The target was the PTS galactitol transporter subunit IIB.

Target sequence: MKTIIVACGGGIATSATTATKINGRLDDMGLSGKAKAEAVDIKSLDMFMNTADLYVSVTPMARGQQEYPIPTVSGIPFLTGIGADQAMQQIVELLKLK

Starting antibody Fv, numbered sequentially along each chain: VH: QVQLVQSGAEVKKPGASVKVSCKGSGYTFKSYEIHWVRQAPGQRLEWIGEIFPSTGKTKYNQKFKGRVTLTVDISASTAYMELSSLRSEDTAVYYCARLEFENLWFQIFAIWGQGTLVTVSS VL: DVVMTQSPLSLPVTPGEPASISCRSSQSLDTDYGYTNLNWYLQKPGQSPQLLIYGVPYLDSGVPDRFSGSGSGTDFTLKISRVEAEDVGVYYCMQQTKYPPTFGQGTKVEIK

Predicted structure:
């Protein structure tokens, strides 16, 4: 089971919405047994870096800022609907779910 | 190098259909959304719709829903836009563009096809 | 749909002088997550649009620093600090924050 953590500087509600949309897409793809997305508080983000497999960030980072020890992708496409299929495929590939 | 190469110009009569192709090369075609945009003479750019090649999933601008169909042929690395029931106001240059994420966060269109002029005249 | 309105629509400039282009949206493009996907494209005669600025202030790779973008809410600005001959063409703002994506009318920059 791969763990996807989702965090947003704007609050837990936005990250929870993003996690729900990612989990819905995992289910639609038949991958719900292989990965799960969970919203976490951005202030606690560092605590999950040793156990999570991928980080979905809803808060844009300054150019050249902050590298995490796990793969990181934007969650914004899941909130706007623009580019969501492409972003989901990137998650599947980075986690090697297929 | 990453490229999108479109089919040549077309002249159509009102009521006909047109199918424009967009061939991608230099990258993994199925992994990037292809978006379609048009520009009528002297007018602004207008978004038509998008397709994700890996799933064939589409979204359309409501203005064109019912007249536009987006498809892909993954084995040929080619996206297609078909517009039916053509009218004179559909005369425009039609572009395909590849959706990218700059710095993983920002959605951009950095790679465009060269454009396909479709002229609709009686 | 979000209507994007540019001004001016025509901008004749003398080389070496500054230029400024305004882009206004019919709705706020602010988001709860601090990100606005407001981009600027340059279309030279007979060419496809080319990206200049993304996410409001960020320059695309290879774009000279005489270009700058700014703004929030409904008001956005592209500035060229010193116009050069290669800068002629039509500039479009585009929003991708709200569905569907929409473009401004374009601002034609030309040397007078």
């Amino acid at each position: 089971m791969k763990t996807i953590i989702v965090a947003c500087g704007g609050g837990i509600a936005t990250s929870a919405t993003t996690a729900t949309k990612i989990n819905g897409r995992l289910d639609d793809m038949g991958l719900s047994g292989k990965a799960k997305a969970e919203a976490v508080d951005i202030k606690s983000l560092d605590m999950f870096m040793n156990t999570a497999d991928l980080y979905v960030s809803v808060t844009p980072m300054a150019r050249g800022q902050q590298e995490y020890p796990i793969p990181t992708v934007s969650g914004i496409p899941f909130l706007t609907g623009i580019g969501a299929d492409q972003a989901m495929q990137q998650i599947v590939e980075l986690l090697k779910l297929k | 190098q990453v490229q999108l190469v479109q089919s040549g110009a077309e002249v159509k009569k009102p009521g006909a259909s047109v199918k424009v192709s967009c061939k991608g090369s230099g990258y993994t075609f199925k992994s990037y959304e292809i978006h379609w945009v048009r520009q009528a003479p002297g007018q602004r750019l207008e978004w038509i719709g998008e397709i994700f090649p890996s799933t064939g999933k589409t979204k359309y601008n409501q203005k064109f829903k019912g007249r536009v169909t987006l498809t892909v042929d993954i084995s040929a690395s080619t996206a297609y836009m078909e517009l039916s029931s053509l009218r004179s106001e559909d005369t425009a240059v039609y572009y395909c563009a590849r959706l990218e994420f700059e710095n993983l966060w920002f959605q951009i269109f950095a790679i465009w096809g060269q454009g396909t002029l479709v002229t609709v005249s009686s | 749909d979000v209507v994007m309105t540019q001004s001016p629509l025509s901008l004749p400039v003398t080389p070496g002088e500054p230029a400024s282009i305004s882009c206004r949206s019919s709705q706020s493009l602010d988001t709860d997550y601090g990100y606005t996907n407001l981009n600027w494209y340059l279309q030279k005669p007979g060419q496809s649009p080319q990206l200049l600025i993304y996410g409001v202030p960020y320059l695309d790779s290879g774009v000279p620093d005489r270009f700058s973008g700014s703004g929030s809410g409904t008001d956005f600005t592209l500035k060229i600090s010193r116009v050069e001959a290669e800068d002629v063409g039509v500039y479009y703002c585009m929003q991708q924050t709200k569905y569907p994506p929409t473009f401004g009318q374009g601002t034609k920059v030309e040397i007078k």

All structures and effects on binding described here were predicted by computation rather than measured.

## Trial 1: light Q96M

Light Q96, in CDR-L3, only grazed target I82 before its mutation to methionine. Predicted affinity rose sharply over that of the starting design, and the variant became the running best. The methionine packed against I82, probably because a flexible nonpolar side chain suits this hydrophobic loop residue better than an amide does.

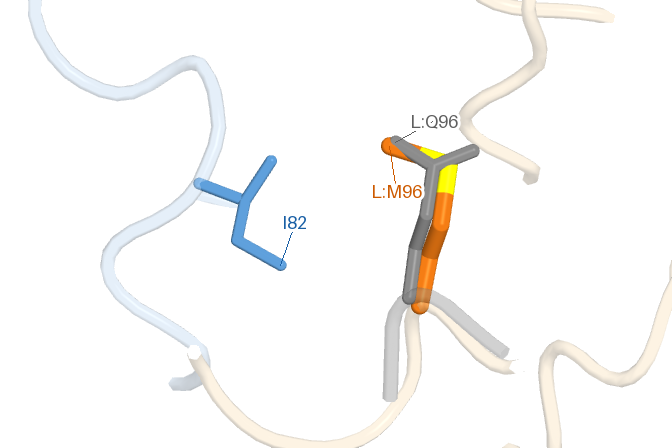
Light Q96M beside target I82, with the old side chain in gray, the new one in orange and the target in blue. The close-ups each come from a single predicted structure, whose polar contacts are dashed; the text follows the consensus of the predictions, so the two can differ.

## Trial 2: heavy Y32T/Q107Y and light Y58F

Before these mutations, heavy Y32 (CDR-H1) rested on target Q86, heavy Q107 (CDR-H3) packed against target I82 and hydrogen-bonded to its backbone, and light Y58 (CDR-L2) brushed target M61 and R63. The combination was strongly disfavored by the calculation.

Light F58 packed against M61, but heavy T32 scarcely reached Q86, and heavy Y107 traded the I82 contacts for target P77. Heavy L99 also lost its backbone hydrogen bond to Q86. The two missing bonds may explain the drop, although no single mutation can be blamed.

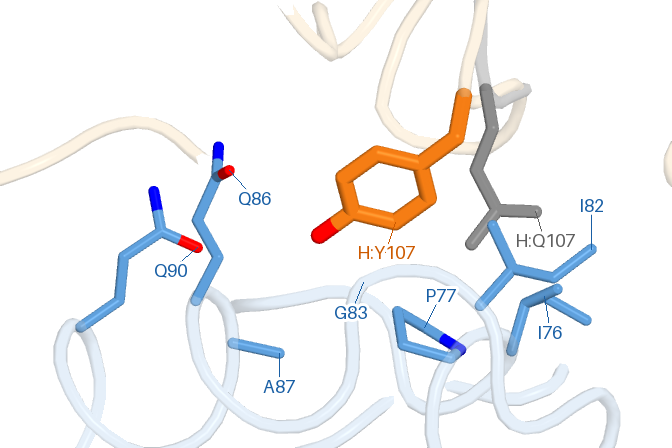
Heavy Q107Y among target residues including P77, I82 and Q86.

## Trial 3: heavy W105L

Leucine replaced heavy W105 in CDR-H3, which had hydrogen-bonded to the backbones of target S57 and T59 and packed against both, along with P60, M61, S74 and I76. Computed binding was essentially unchanged, and the running best kept tryptophan.

Leucine contacted target V58, T59, P60 and I76 and made a backbone hydrogen bond to S74, while heavy F101 reached target Q90. These interactions may have offset the loss of the indole and of several contacts elsewhere.

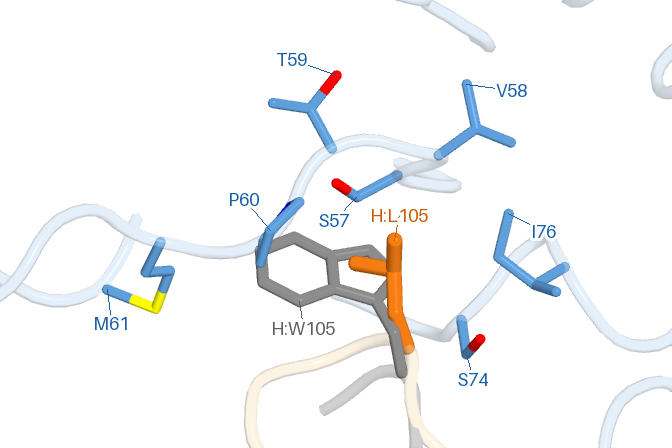
Heavy W105L with target S57 to M61, S74 and I76.

## Trial 4: heavy Y32L

Heavy Y32, whose ring lay against target Q86, was changed to leucine. The variant underperformed the running best in silico. Leucine still packed against Q86, and light P101 gained contact with target I82, but the backbone hydrogen bond from heavy L99 to Q86 disappeared, as in trial 2. The tyrosine may help hold Q86 in position for that bond.

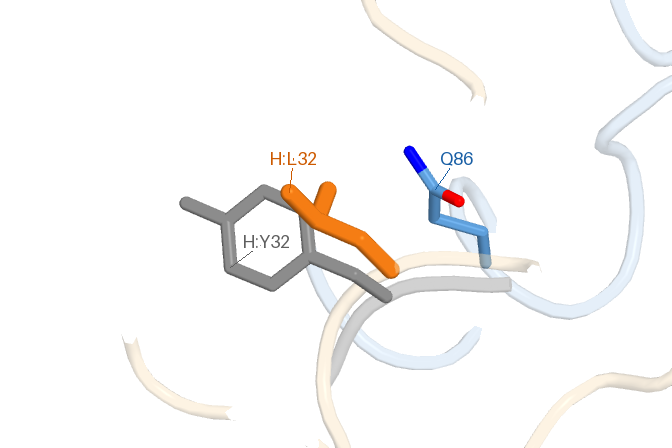
Heavy Y32L next to target Q86.

## Trial 5: light Y99N

In CDR-L3, light Y99 leaned on target I82 and was mutated to asparagine. Predicted affinity held about level, and the mutation was not carried forward. Asparagine maintained the contact, suggesting that an aromatic ring was not essential here.

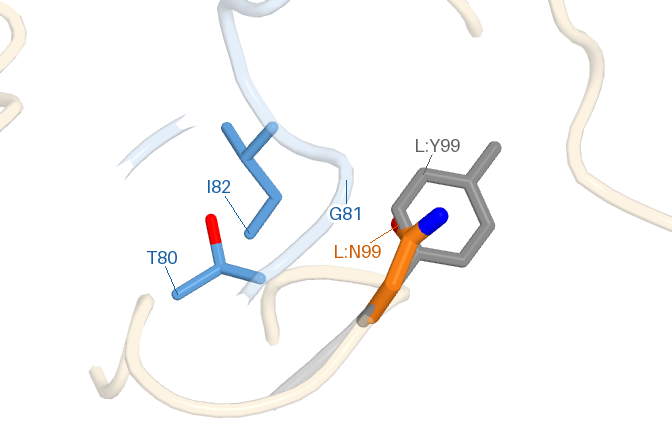
Light Y99N beside target T80, G81 and I82.

## Trial 6: heavy E33R/L104F and light Y33R

Of the residues mutated, heavy E33 (CDR-H1) touched target G83, made a backbone hydrogen bond to Q86 and lay near the like-charged D85. Heavy L104 (CDR-H3) contacted target T72, and light Y33 (CDR-L1) packed against target T14, V58, I76 and L79. Computed binding went down steeply.

The variant could not be placed on the target with confidence, so its contacts offered no explanation. One possible cost was putting a charged arginine against the largely nonpolar patch that light Y33 had covered.

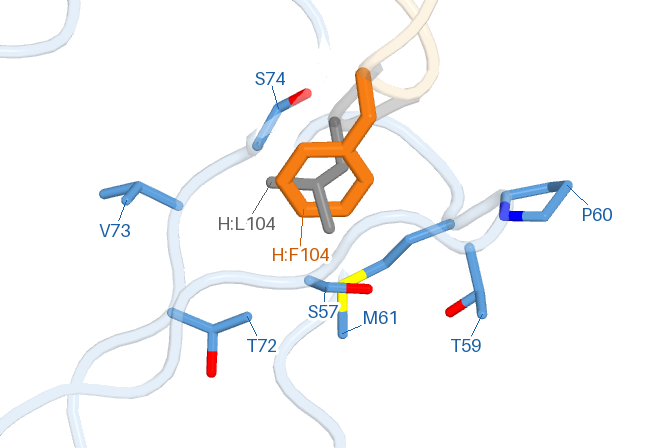
Heavy L104F with target residues including M61, T72 and S74.

## Trial 7: heavy W105F

Heavy W105, which lay across the target's S57 to M61 segment, S74 and I76, was changed to phenylalanine. This mutation was predicted to destabilize the complex and was set aside.

Phenylalanine kept the packing partners and added target V58, but lost the hydrogen bonds to the S57 and T59 backbones. Unlike leucine, it made no substitute bond to S74, which may be why the closer chemical relative fared worse.

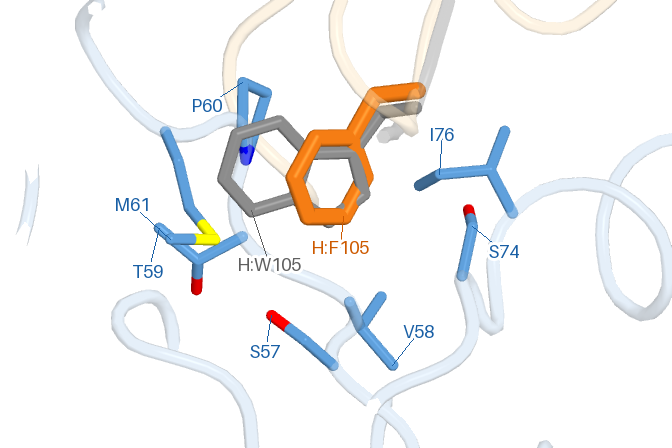
Heavy W105F against target S57 to M61, S74 and I76.

## Trial 8: heavy S54L/N103P/F106Y

Heavy S54 (CDR-H2) had only marginal contact with target Q89, as did heavy N103 (CDR-H3) with target M61 and R63, while heavy F106 had no consistent target partner. With all three mutated, computed binding went up, and this variant became the running best.

Heavy L54 packed against Q89, heavy Y106 against target P60 and heavy F101 against target Q90. Heavy P103 made no persistent contact, and heavy W105 lost its bond to the target T59 backbone. The broader packing plausibly outweighed that loss, but the individual contributions were not separated.

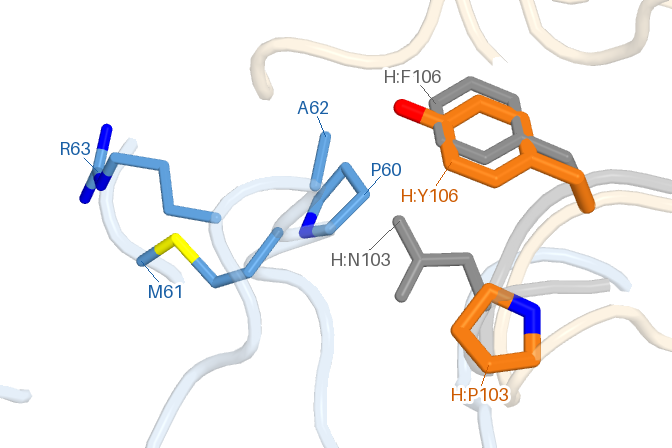
Heavy N103P/F106Y near target P60, M61, A62 and R63.

## Trial 9: heavy W105Y

Tyrosine replaced heavy W105, which now hydrogen-bonded to both the backbone and side chain of target S57 and retained its broad packing. Predicted affinity fell relative to the running best.

Tyrosine kept the side-chain bond and packed against target S57, T59 and P60, but lost the backbone bond and the contacts with M61, S74 and I76. Heavy F101, L104 and Q107 also lost interactions, suggesting that the change unsettled much of CDR-H3.

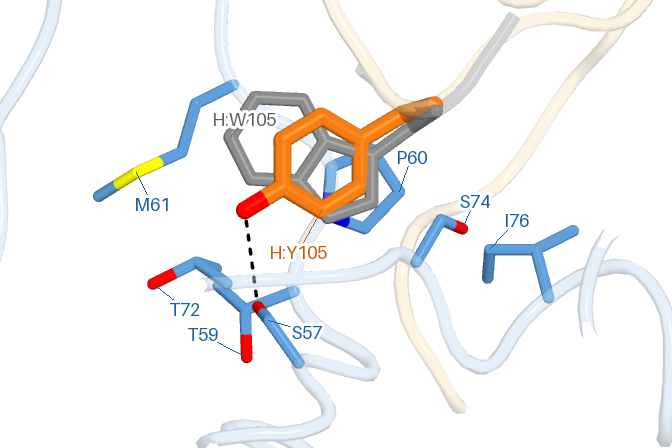
Heavy W105Y with target residues including S57, T59 and P60.

## Trial 10: heavy F52K

Heavy F52, in CDR-H2, lay against D85, Q86 and Q89 on a target helix and was mutated to lysine. The calculation heavily disfavored the change, and no reliable arrangement of the complex emerged. Although lysine might in principle pair with D85, the helix probably needed the broad packing surface of the ring.

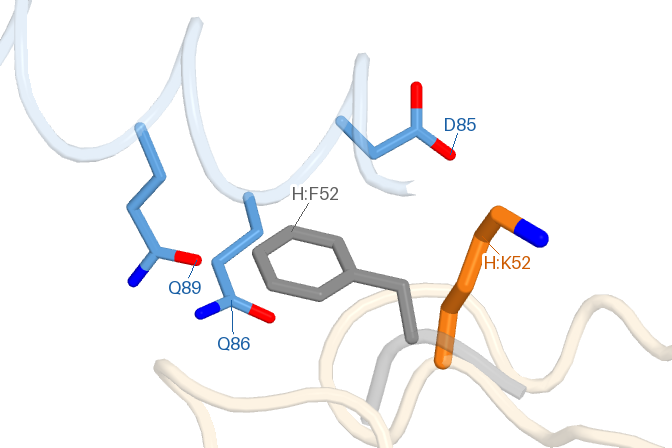
Heavy F52K with target D85, Q86 and Q89.

## Trial 11: heavy Y32Q/W105I and light K98V

These mutations altered heavy Y32, which contacted target Q86, heavy W105, which bonded to target S57 and covered its surroundings, and light K98 (CDR-L3), which skimmed target I82. In silico, the variant underperformed the running best by a wide margin.

Heavy Q32 and light V98 made much the same contacts as their predecessors. Heavy I105 touched target T59, P60, S74 and I76 but lost S57 and M61, and packing on target G83, Q90 and P60 thinned elsewhere. The missing S57 hydrogen bonds may have contributed, though the mutations were not tested singly.

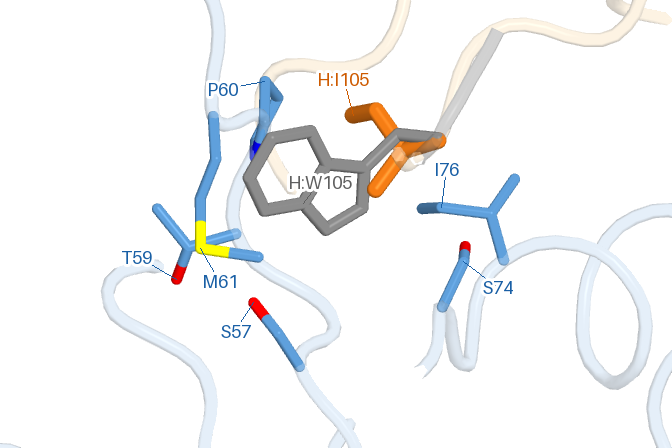
Heavy W105I among target S57, T59, P60, M61, S74 and I76.

## Trial 12: heavy E33D

Heavy E33 packed against target G83 and Q86, made a backbone hydrogen bond to Q86 and sat near D85. Shortening it to aspartate was neither favored nor disfavored by the calculation, and glutamate stayed. Only the hydrogen bond remained, so relief of repulsion from D85 may have balanced the lost packing.

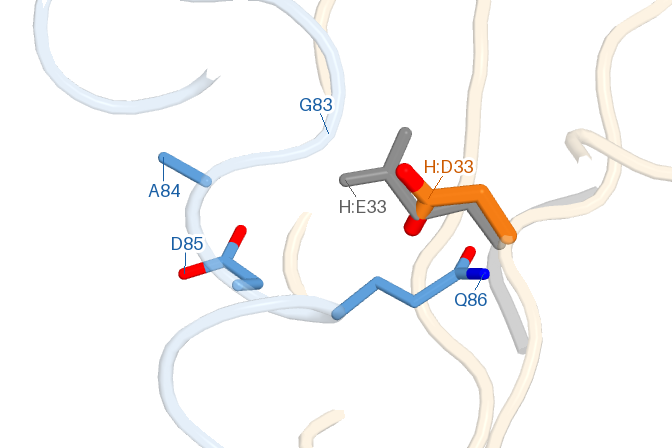
Heavy E33D beside target G83 to Q86.

## Trial 13: light Y33R

Light Y33, nestled against target T14, V58, I76 and L79, was mutated to arginine on its own. The change was predicted to destabilize the complex severely.

Arginine retained only a glancing contact with T14, and heavy K59, F101 and L104 lost their respective interactions with target G81, Q90 and T72. This mostly hydrophobic patch appeared ill suited to a charged group, which could also account for the result of trial 6.

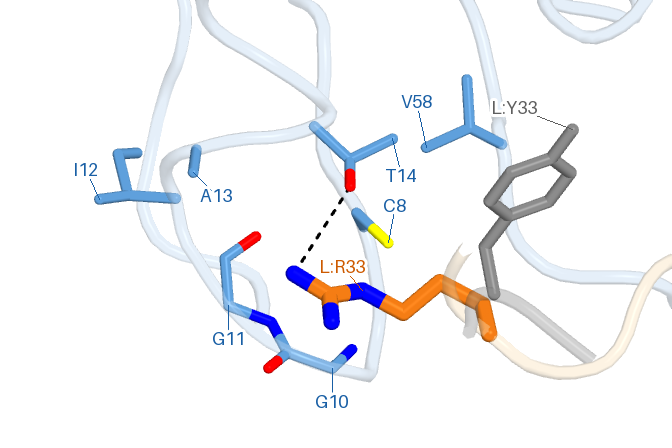
Light Y33R with target residues including G10, T14 and V58.

## Trial 14: heavy L99K

Heavy L99, in CDR-H3, made a backbone hydrogen bond to target Q86 and was replaced by lysine. Computed binding went down, leaving the running best in place.

The bond survived, but heavy Y32 no longer packed against Q86, and heavy E33 drew away from target G83 and D85. The leucine side chain may therefore support the neighboring CDR-H1 residues.

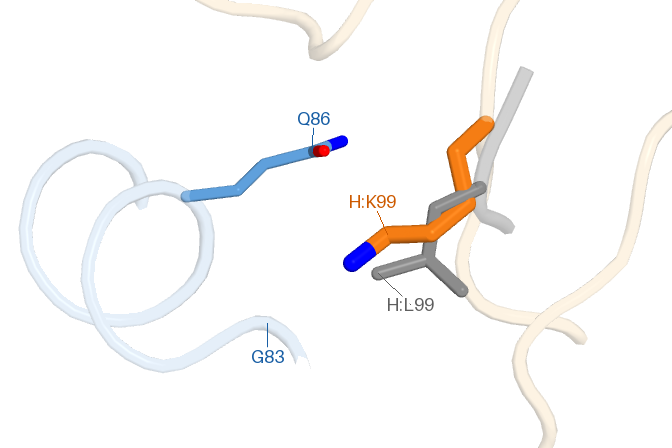
Heavy L99K near target G83 and Q86.

## Trial 15: light K98Q

Light K98, at the edge of contact with target I82, was mutated to glutamine. Predicted affinity rose, and the mutation was kept.

Glutamine likewise hardly touched I82. Its neighbor, light Y99, now packed against target G81 and hydrogen-bonded to its backbone, while heavy K59 lost its bond to G81 and heavy E33 its contact with target G83. The benefit was probably indirect, perhaps arising from a small shift in CDR-L3.

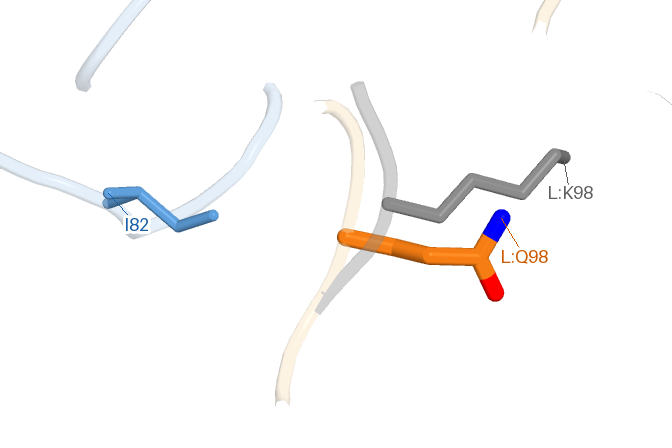
Light K98Q beside target I82.

## Final design and target preferences

The best design overall combined heavy S54L/N103P/F106Y with light Q96M/K98Q. It far outperformed the starting design in silico, and its interface was predicted with confidence.

Final sequence: VH: QVQLVQSGAEVKKPGASVKVSCKGSGYTFKSYEIHWVRQAPGQRLEWIGEIFPLTGKTKYNQKFKGRVTLTVDISASTAYMELSSLRSEDTAVYYCARLEFEPLWYQIFAIWGQGTLVTVSS VL: DVVMTQSPLSLPVTPGEPASISCRSSQSLDTDYGYTNLNWYLQKPGQSPQLLIYGVPYLDSGVPDRFSGSGSGTDFTLKISRVEAEDVGVYYCMQMTQYPPTFGQGTKVEIK

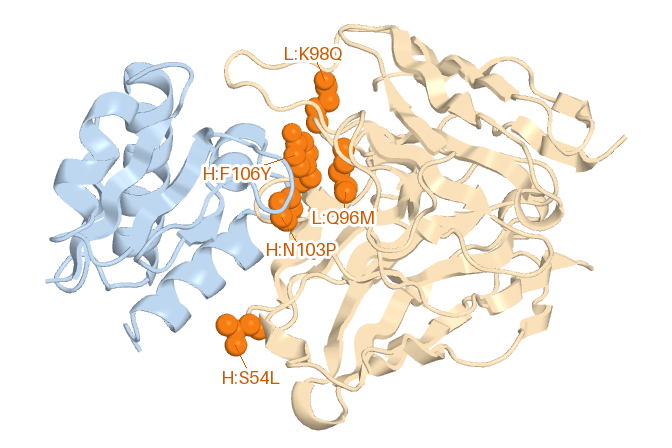
The final complex, with the target in pale blue, the binder in pale orange and the side chains of heavy S54L/N103P/F106Y and light Q96M/K98Q as orange spheres.

The predictions favored nonpolar or aromatic cover for the target's hydrophobic surfaces: methionine at light 96 against target I82, and tyrosine at light 33 against target V58, I76 and L79. At heavy 105, they favored packing around target P60 combined with a hydrogen bond involving the backbone, which tryptophan and leucine achieved in different ways. Glutamine was preferred to lysine at light 98, and heavy L54, P103 and Y106 were favored as a group.

Along the target helix bearing D85, Q86 and Q89, the calculation preferred aromatic rings at heavy 32 and 52 and leucine at heavy 99, with backbone hydrogen bonds from heavy 33 and 99 to Q86. The final model also retained a salt bridge from heavy K57 to D85, packing by heavy F101 and a hydrogen bond from heavy Q107 to the target I82 backbone, none of them tested in isolation.

Aspartate at heavy 33 and asparagine at light 99 were tolerated. The predictions argued against phenylalanine or tyrosine at heavy 105, leucine at heavy 32 and lysine at heavy 99, and most strongly against replacing the ring at light 33 or heavy 52 with a positively charged side chain.